# Tuning a minibinder against a Knr4/Smi1-like protein

The starting design was a helical minibinder of 91 residues that laid its first helix across a Knr4/Smi1-like domain-containing protein from Roseibium. The target sequence used here may cover just one domain of that protein.

Target: MSLKKVQQALDLIEANDDADFVGPVSEETIIESEERLELVFPPSYKLFLSTLGCGDIDGLEFYGIVSSDLSVVGVPNAIWVTLDERKRGLPHRYVIIGAGGDGTFFAINTATCDENGECPVDVVSPGGDASRCHGTFGEYFYEELENVFE

Starting binder: SRLRRLAREVRRAYNFFKYLAERLEYDAAAAKEKGIEVDEEIRDFVKALEKLLEILEERGDELSDAYMRIMEAVFKPRYERISEKYRKARQ

Predicted complex (target, then binder):
């Protein structure tokens, strides 16, 4: 389900001229990212990282890995923003994958993953209050893209 | 082309400033709800970010050179001074 949604999102992106993604991230860099955050990423987020890395399309930004230098300051570097928000109270189960638009953020909740390792996406407030918005990363990625193209 | 690379940097700066402004506005609203006065400096900083976002949104590609000048003249030197101060203080 989540992996299929990521594949569908990739097809939408390939058909769109406004896409600007950094490109594939190596498995080694993904593993280092997981070690830095002390988290295990869901397979669908890894597929996103290994194919697109991070970037934006039609004004919508998806956080990920900018380069092998994980310390690059600022969005869309998911590693930087997650670690920075941890200093201000973000629960460590989260990896931030996008801005909510009002000071909240979208984050994968790695404490509640299913038997396949796929994890839901929450909208998280600073300090950790959260509500579920998508059942998996793949659903988040595809549905956010679908909304932009309407 | 060269303009596409500059546009990417401007878009990333726009998104980062937007993230910061939204996050600071959230913090200000939360503080106000608890009866804590929001520092005028924070309000002025947020207003400055919002004005910069408006310029970047309207003229991003045409203002890439101006953006780079501001980054070199204002943000980069300040960040370097602050980083050096904290690096020495942590030794």
């Amino acid at each position: 389900m989540s992996l299929k949604k990521v594949q569908q999102a990739l097809d939408l992106i390939e058909a769109n001229d406004d896409a600007d993604f950094v490109g594939p991230v190596s498995e080694e860099t993904i593993i280092e990212s997981e070690e830095r955050l002390e988290l295990v990423f869901p397979p669908s987020y890894k597929l996103f990282l290994s194919t697109l890395g991070c970037g934006d399309i039609d004004g919508l930004e998806f956080y990920g890995i900018v380069s092998s230098d994980l310390s690059v300051v600022g969005v869309p570097n998911a590693i930087w923003v997650t670690l920075d928000e941890r200093k201000r109270g973000l629960p460590h189960r989260y990896v931030i994958i996008g801005a909510g638009g009002d000071g909240t953020f979208f984050a994968i909740n790695t404490a509640t993953c299913d038997e396949n390792g796929e994890c839901p996406v929450d909208v998280v407030s600073p300090g950790g209050d959260a509500s579920r918005c998508h059942g998996t990363f793949g659903e988040y990625f595809y549905e956010e893209l679908e909304n932009v193209f309407e | 082309s060269r303009l596409r690379r500059l546009a990417r940097e401007v878009r990333r700066a726009y998104n980062f400033f937007k993230y910061l402004a939204e996050r600071l506005e959230y913090d200000a609203a939360a503080a106000k709800e608890k009866g804590i006065e929001v520092d005028e400096e924070i309000r002025d900083f947020v207003k400055a970010l919002e004005k910069l976002l408006e310029i970047l949104e309207e003229r991003g590609d045409e203002l890439s050179d101006a953006y780079m000048r501001i980054m070199e003249a204002v943000f980069k030197p300040r960040y370097e001074r602050i980083s050096e101060k904290y690096r020495k203080a942590r030794q």

All structures and binding changes described here were computed, and none was checked by experiment.

At one end of the helix, the binder's Arg8 and Arg11 paired with the target's Asp20, and Arg11 also reached Asp56. In the middle, Phe16 and Tyr19 rested on a largely nonpolar target surface around Val75, Trp80 and Val81. At the far end, Arg23 and Tyr26 met the target near Pro126. Each variant was built on the best design so far, called the template, and compared with it.

## 1. Arg8 to Ala, Phe16 to Met, Arg23 to Ile

Arg8 formed a salt bridge with the target's Asp20, and Phe16 covered its Val73, Gly74, Val75 and Trp80. Arg23 bridged to the target's Glu85 and touched Pro126, close to the like-charged Arg88. On this prediction, the three mutations would make binding much weaker.

No reliable pose emerged. Losing two salt bridges and an aromatic ring at once may have been too much, but the blame could not be divided. The template stayed.

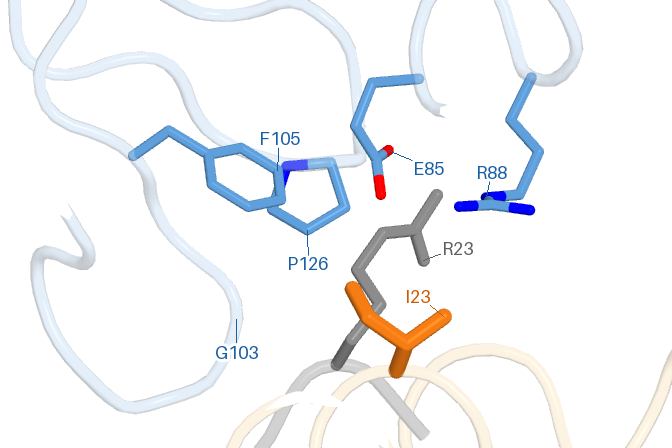
Arg23 to Ile near the target's Glu85, Arg88 and Phe105, with the old side chain gray, the new one orange and target residues blue. In every panel, a dashed line is a polar contact in that particular model; a bond that most other predictions lack is treated as absent in the text.

## 2. Arg4 to Pro, Tyr19 to Lys

Arg4, in the binder's opening loop, had no lasting contact. Tyr19 lay against the target's Val75 and Val81 and hydrogen-bonded to Glu85. Predicted affinity fell far below the template's.

The variant could not be placed with confidence and was dropped. Lysine would be a poor substitute for a ring against two valines, although proline might also have disturbed the start of the helix.

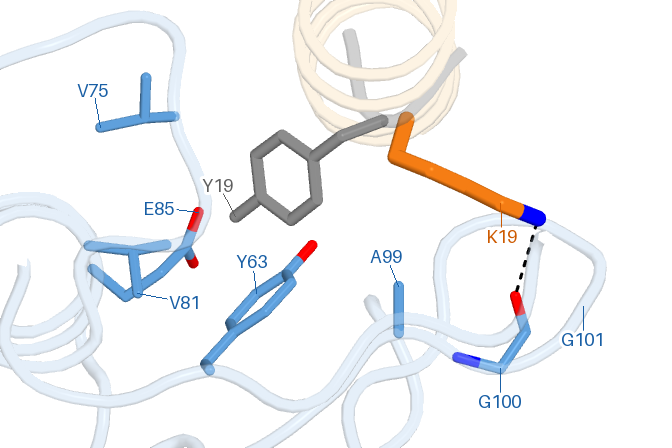
Tyr19 to Lys beside the target's Val75, Val81 and Glu85.

## 3. Arg11 to Lys, Arg23 to Glu

Arg11 bridged the target's Asp20 and Asp56, while Arg23 paired with its Glu85. There was reason to expect that these mutations would make binding far weaker.

The binding mode became uncertain, and neither mutation was kept. Lysine may span two carboxylates less well than arginine does, and Glu23 would face an acid that had been its predecessor's partner.

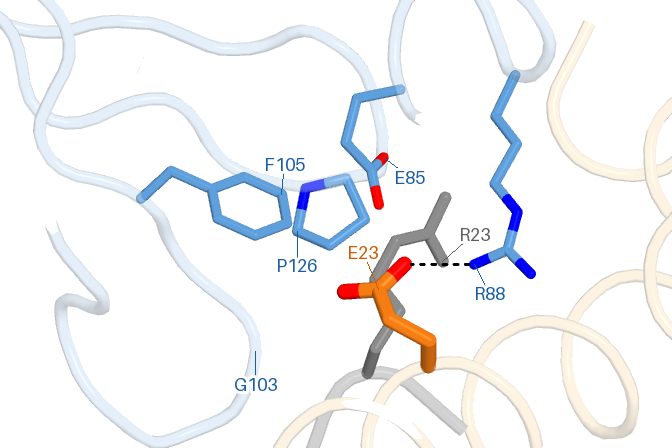
Arg23 to Glu, with the target's Glu85, Arg88 and Phe105.

## 4. Arg12 to Trp, Phe16 to Gln

Arg12 touched only the target's Pro76, and Phe16 lay over the stretch from Val73 to Val75, plus Trp80. With both mutations, affinity would probably increase greatly.

Trp12 spread across the target's Val22, Cys54, Gly55 and Pro76 and hydrogen-bonded to Asp56. Gln16 stayed against Gly74 and Val75 and bonded to the Val75 backbone. The pose shifted, and the binder's Arg4 gained a salt bridge to the target's Asp58. Tryptophan plausibly suited a broad nonpolar patch with an acid at its edge, while glutamine satisfied an exposed backbone group. The pair shared the credit, and this variant became the template.

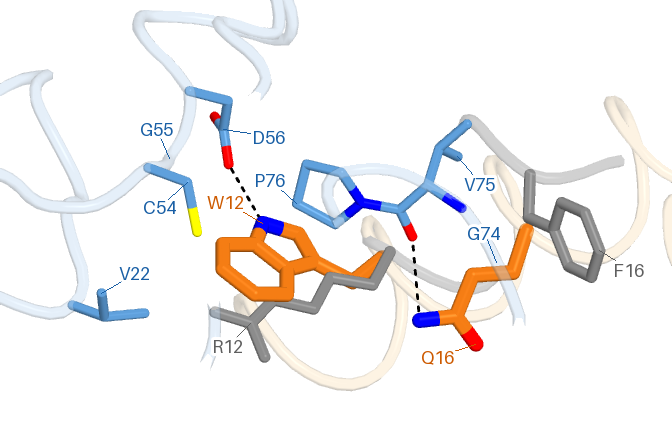
Arg12 to Trp and Phe16 to Gln, with the target's Val22, Asp56, Val75 and Pro76.

## 5. Trp12 to Tyr, Gln16 to Phe, Asp27 to Glu

Trp12 and Gln16 held the contacts just described, and Asp27 formed a salt bridge with the target's Arg88. The prediction was that this trio would weaken binding.

Tyr12 touched only the target's Pro76. Phe16 regained its original packing but could not make the backbone hydrogen bond, and Glu27 found no stable partner. Each position gave up a polar interaction, so any of them could have contributed. The template was retained.

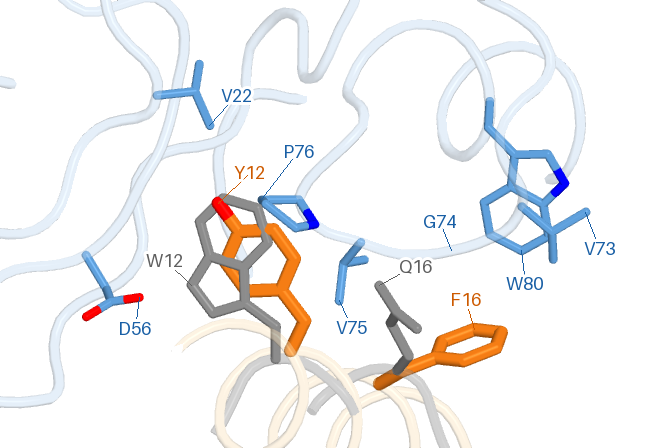
Trp12 to Tyr and Gln16 to Phe near the target's Asp56, Val75, Pro76 and Trp80.

## 6. Arg4 to Leu, Tyr19 to Phe, Tyr79 to Ala

Arg4 paired with the target's Asp58. Tyr19 nestled among its Val75, Trp80, Val81 and Phe105 and bonded to Glu85. Tyr79, on the binder's third helix, leaned on the target's Trp80 and Asp84 and bonded to Asp84 and Arg88. Computed affinity diminished relative to the template.

The pose moved. Leu4 and Phe19 preserved their packing but lost their polar links, and Ala79 lost contact altogether. Nonpolar contact alone seemed insufficient along this charged surface, and the variant was set aside.

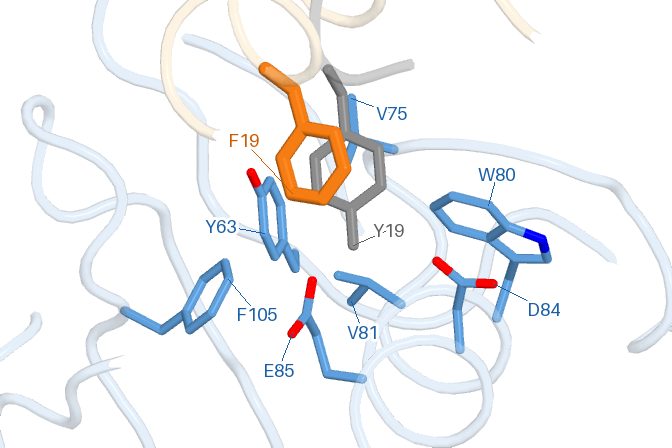
Tyr19 to Phe among the target's Val75, Trp80, Val81, Glu85 and Phe105.

## 7. Tyr26 to Trp, Lys76 to His

Tyr26 touched the target's Arg88 and Pro126 and bonded to the Pro126 backbone. Lys76 similarly touched Val73 and bonded to its backbone. These mutations were expected to make binding neither stronger nor weaker.

Both new rings kept the packing and gave up the hydrogen bonds, suggesting that those bonds contributed little. The template did not change.

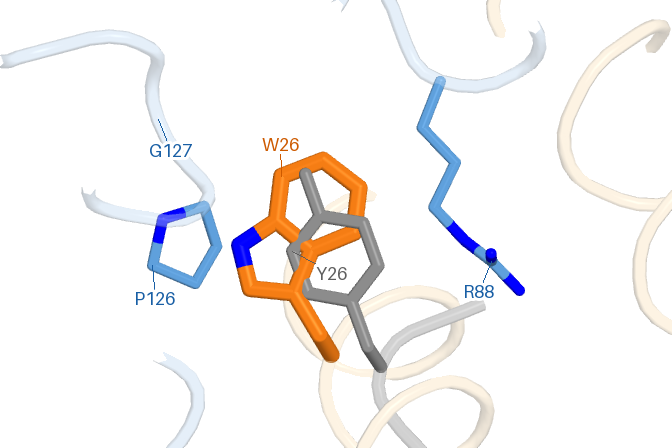
Tyr26 to Trp beside the target's Arg88, Pro126 and Gly127.

## 8. Tyr26 to Trp, Asp27 to Glu

Tyr26 again started against the target's Arg88 and Pro126, with Asp27 bridging to Arg88. With this pairing, affinity would probably decrease.

Trp26 lay on the target's Pro126 and Gly127, Glu27 made no persistent contact, and the binder's Trp12 lost its bond to Asp56. Since Trp26 had been tolerated in variant 7, Glu27 was the likelier culprit. One extra methylene may have misplaced the carboxylate. Neither mutation was carried forward.

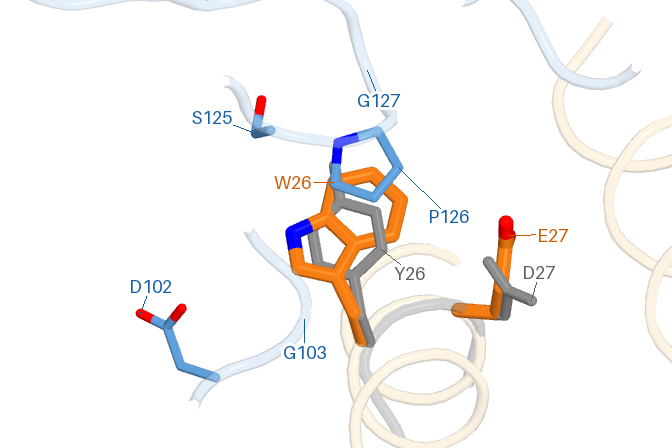
Tyr26 to Trp and Asp27 to Glu near the target's Gly103, Pro126 and Gly127, with the old binder overlaid on the new pose.

## 9. Arg8 to Asp, Asn15 to Leu

Arg8 formed a salt bridge with the target's Asp20, and Asn15 hydrogen-bonded to its Glu61. On this prediction, the two mutations would weaken binding severely.

There was no trustworthy pose to inspect. Asp8 would set one negative charge against another, and Leu15 could offer Glu61 no hydrogen bond. Either could explain the loss, and the template stood.

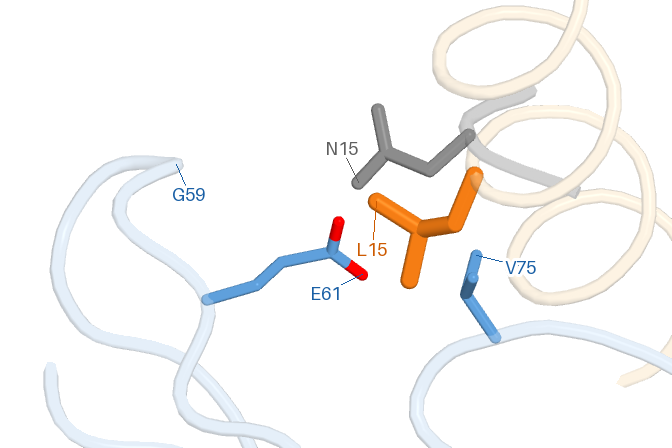
Asn15 to Leu near the target's Gly59, Glu61 and Val75.

## 10. Arg23 to Ala, Tyr26 to Arg, Glu80 to Asp

Arg23 bridged to the target's Glu85 and rested on Arg88 and Phe105. Tyr26 lay against Arg88 and Pro126, while the binder's Glu80 only grazed the target's Val73 and Trp80. Modelled affinity dropped sharply from the template's.

Ala23 hardly reached the target, and Asp80 had no regular contact. Arg26 took over the Glu85 salt bridge and touched Phe105 and Pro126, but sat near the positive Arg88. Relocating the charge apparently did not make up for the bulk lost at position 23. The variant was discarded.

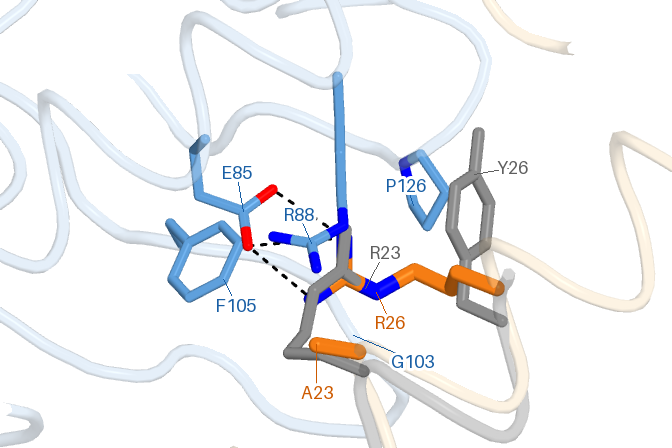
Arg23 to Ala and Tyr26 to Arg, with the target's Glu85, Arg88, Phe105 and Pro126.

## 11. Asn15 to Tyr, Asp27 to Phe

Asn15 bonded to the target's Glu61, and Asp27 paired with its Arg88. There was reason to expect much weaker binding from this combination.

No dependable pose was found, so the template remained. Phe27 necessarily forfeited the salt bridge, but this variant alone could not separate that from the effect of a larger residue at position 15.

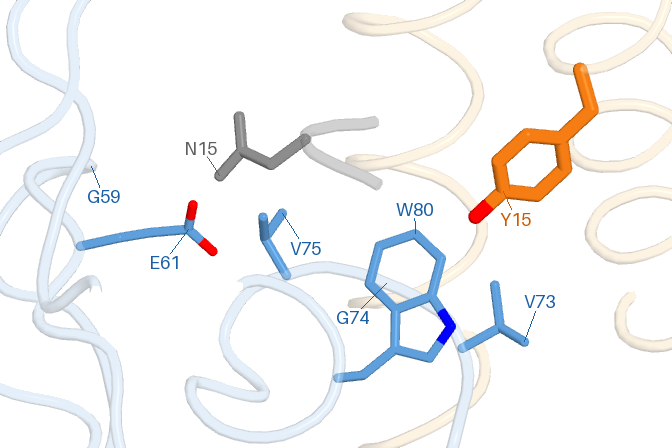
Asn15 to Tyr near the target's Gly59, Glu61 and Val75, with the variant overlaid on the earlier design's pose.

## 12. Asn15 to Tyr, Asp65 to Pro

Asn15 touched only the target's Glu61, and Asp65, in the third helix, had no steady contact. With these mutations, affinity would probably increase.

Tyr15 extended across the target's Asp56, Gly59 and Glu61, and the binder's Arg8 gained a hydrogen bond to the target's Phe21 backbone. Pro65 stayed off the interface. The ring's wider footprint was the simplest explanation, though an indirect effect of proline remained possible. In hindsight, Phe27 looked like the problem in variant 11. Both mutations entered the template.

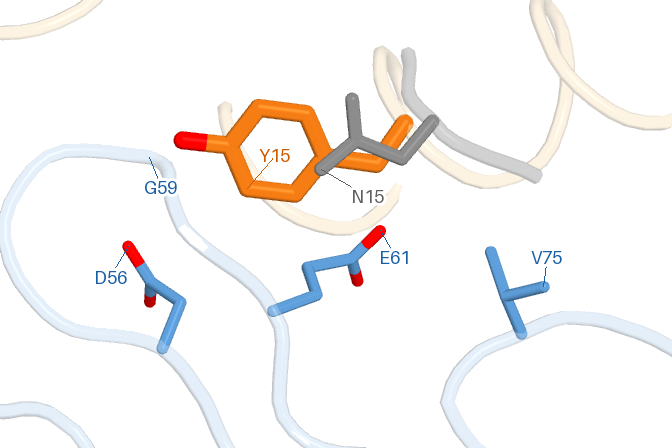
Asn15 to Tyr with the target's Asp56, Gly59 and Glu61.

## 13. Arg8 to Phe, Lys76 to Leu

Arg8 lay against the target's Asp20 and bonded to the Phe21 backbone, while Lys76 touched and bonded to Val73. These mutations were predicted to make binding weaker.

Phe8 and Leu76 still packed on Asp20 and Val73, respectively, but both hydrogen bonds vanished. Variant 7 had shed the bond at position 76 without apparent cost, which cast more suspicion on losing the arginine beside an acid. The template was kept.

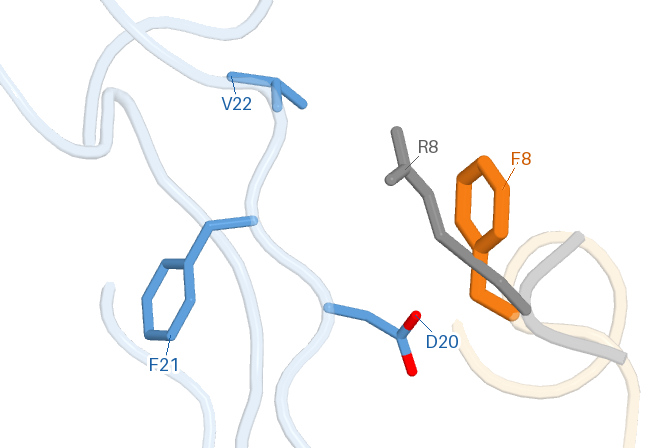
Arg8 to Phe next to the target's Asp20, Phe21 and Val22.

## 14. Arg4 to Lys, Arg23 to Met, Lys76 to Asn

Arg4 bridged to the target's Asp58. Arg23 bridged to Glu85 while pressing on Phe105 and the like-charged Arg88, and Lys76 bonded to the Val73 backbone. Predicted affinity improved over the template's.

Lys4 preserved its salt bridge, and Asn76 stayed against Val73 without the hydrogen bond. Met23 fitted against the target's Arg88, Gly103 and Phe105. A long, flexible, neutral side chain may have filled this space without repelling Arg88, whereas the earlier Ala was tiny, Ile branched and Glu charged. None of the three mutations was tested alone, and together they formed the new template.

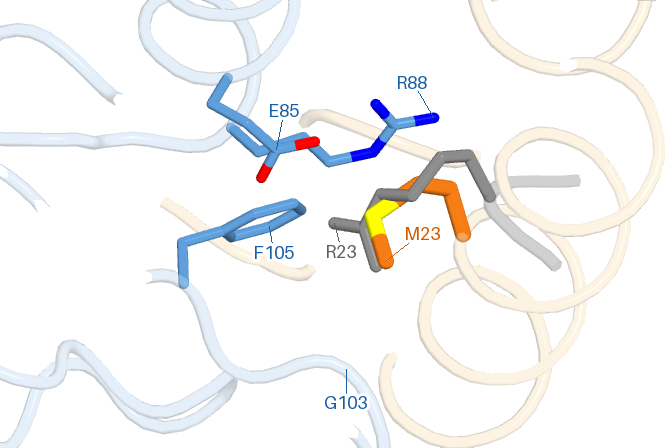
Arg23 to Met among the target's Glu85, Arg88, Gly103 and Phe105.

## 15. Lys18 to Arg, Tyr26 to Trp

Lys18 had no consistent partner. Tyr26 now rested on the target's Asp102, Gly103 and Pro126 and bonded to the Asp102 backbone. Binding was expected to be about the same after these mutations.

Arg18 formed a salt bridge with the target's Glu61, and Trp26 kept the backbone bond and the Pro126 contact. The contacts did not explain why the extra bridge brought no gain. The template stayed as it was.

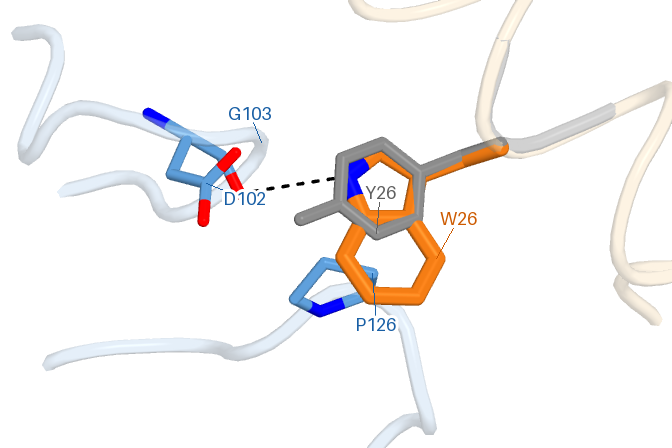
Tyr26 to Trp beside the target's Asp102, Gly103 and Pro126.

## 16. Tyr26 to Trp, Lys47 to Glu, Leu52 to Met

Tyr26 held the same contacts, while Lys47 and Leu52, in the second helix, had none that lasted. With these mutations, affinity would probably stay put.

Trp26 again bonded to the target's Asp102 backbone and touched Pro126, and Glu47 and Met52 remained out of contact. The two aromatics appeared interchangeable at position 26, and the variant was not adopted.

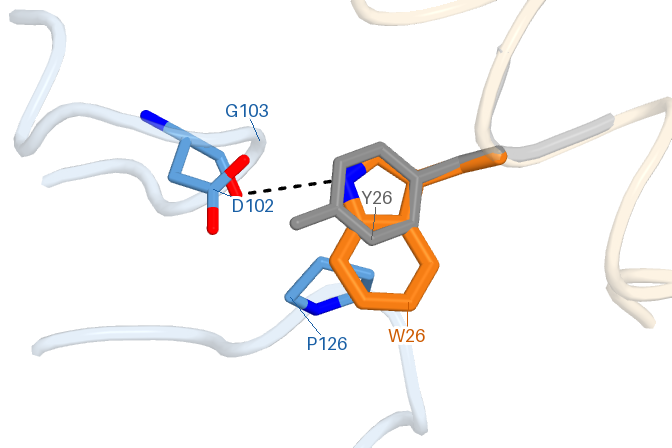
Tyr26 to Trp, shown with the target's Asp102, Gly103 and Pro126.

## The resulting design

Variant 14 was the best overall, with a confidently modelled interface and predicted binding far stronger than at the start. It carried Arg4 to Lys, Arg12 to Trp, Asn15 to Tyr, Phe16 to Gln, Arg23 to Met, Asp65 to Pro and Lys76 to Asn.

Final binder: SRLKRLAREVRWAYYQFKYLAEMLEYDAAAAKEKGIEVDEEIRDFVKALEKLLEILEERGDELSPAYMRIMEAVFNPRYERISEKYRKARQ

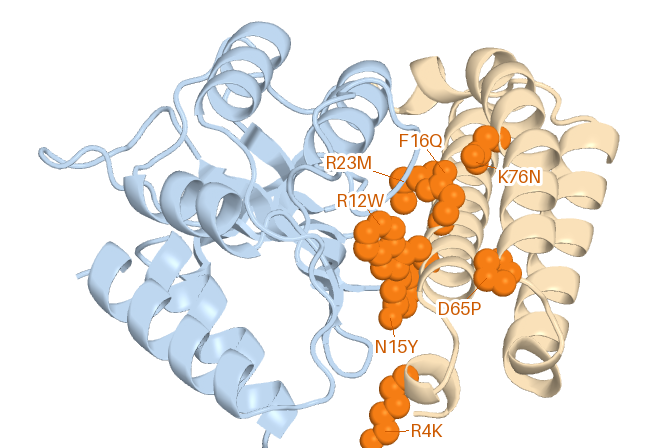
The final complex, with the target pale blue, the binder pale orange and side chains that differ from the start as orange spheres.

## What this target wants

The predictions favored a first helix with a positive beginning: Lys or Arg at position 4 for the target's Asp58, and Arg at 8 and 11 for its Asp20 and Asp56. In the middle, they favored side chains that both pack and hydrogen-bond. Trp12 covered the target's Val22 and Pro76, Tyr15 lay over Asp56 and Glu61, Gln16 bonded to the Val75 backbone, and Tyr19 joined the nonpolar patch around Trp80 to Asp84 and Glu85.

Farther along, the preferred residues were Met at 23 against the target's Phe105, Tyr or Trp at 26 against Pro126, and Asp at 27 for Arg88. On the third helix, Tyr79 added support at the target's Trp80 and Asp84, while the hydrogen bond from position 76 seemed dispensable.

Because mutations came in groups, the warnings are inferences. The predictions argued against removing or reversing the charge at position 8, shrinking residues 12 or 23, replacing the tyrosines at 19 and 79, and exchanging Asp27 even for Glu.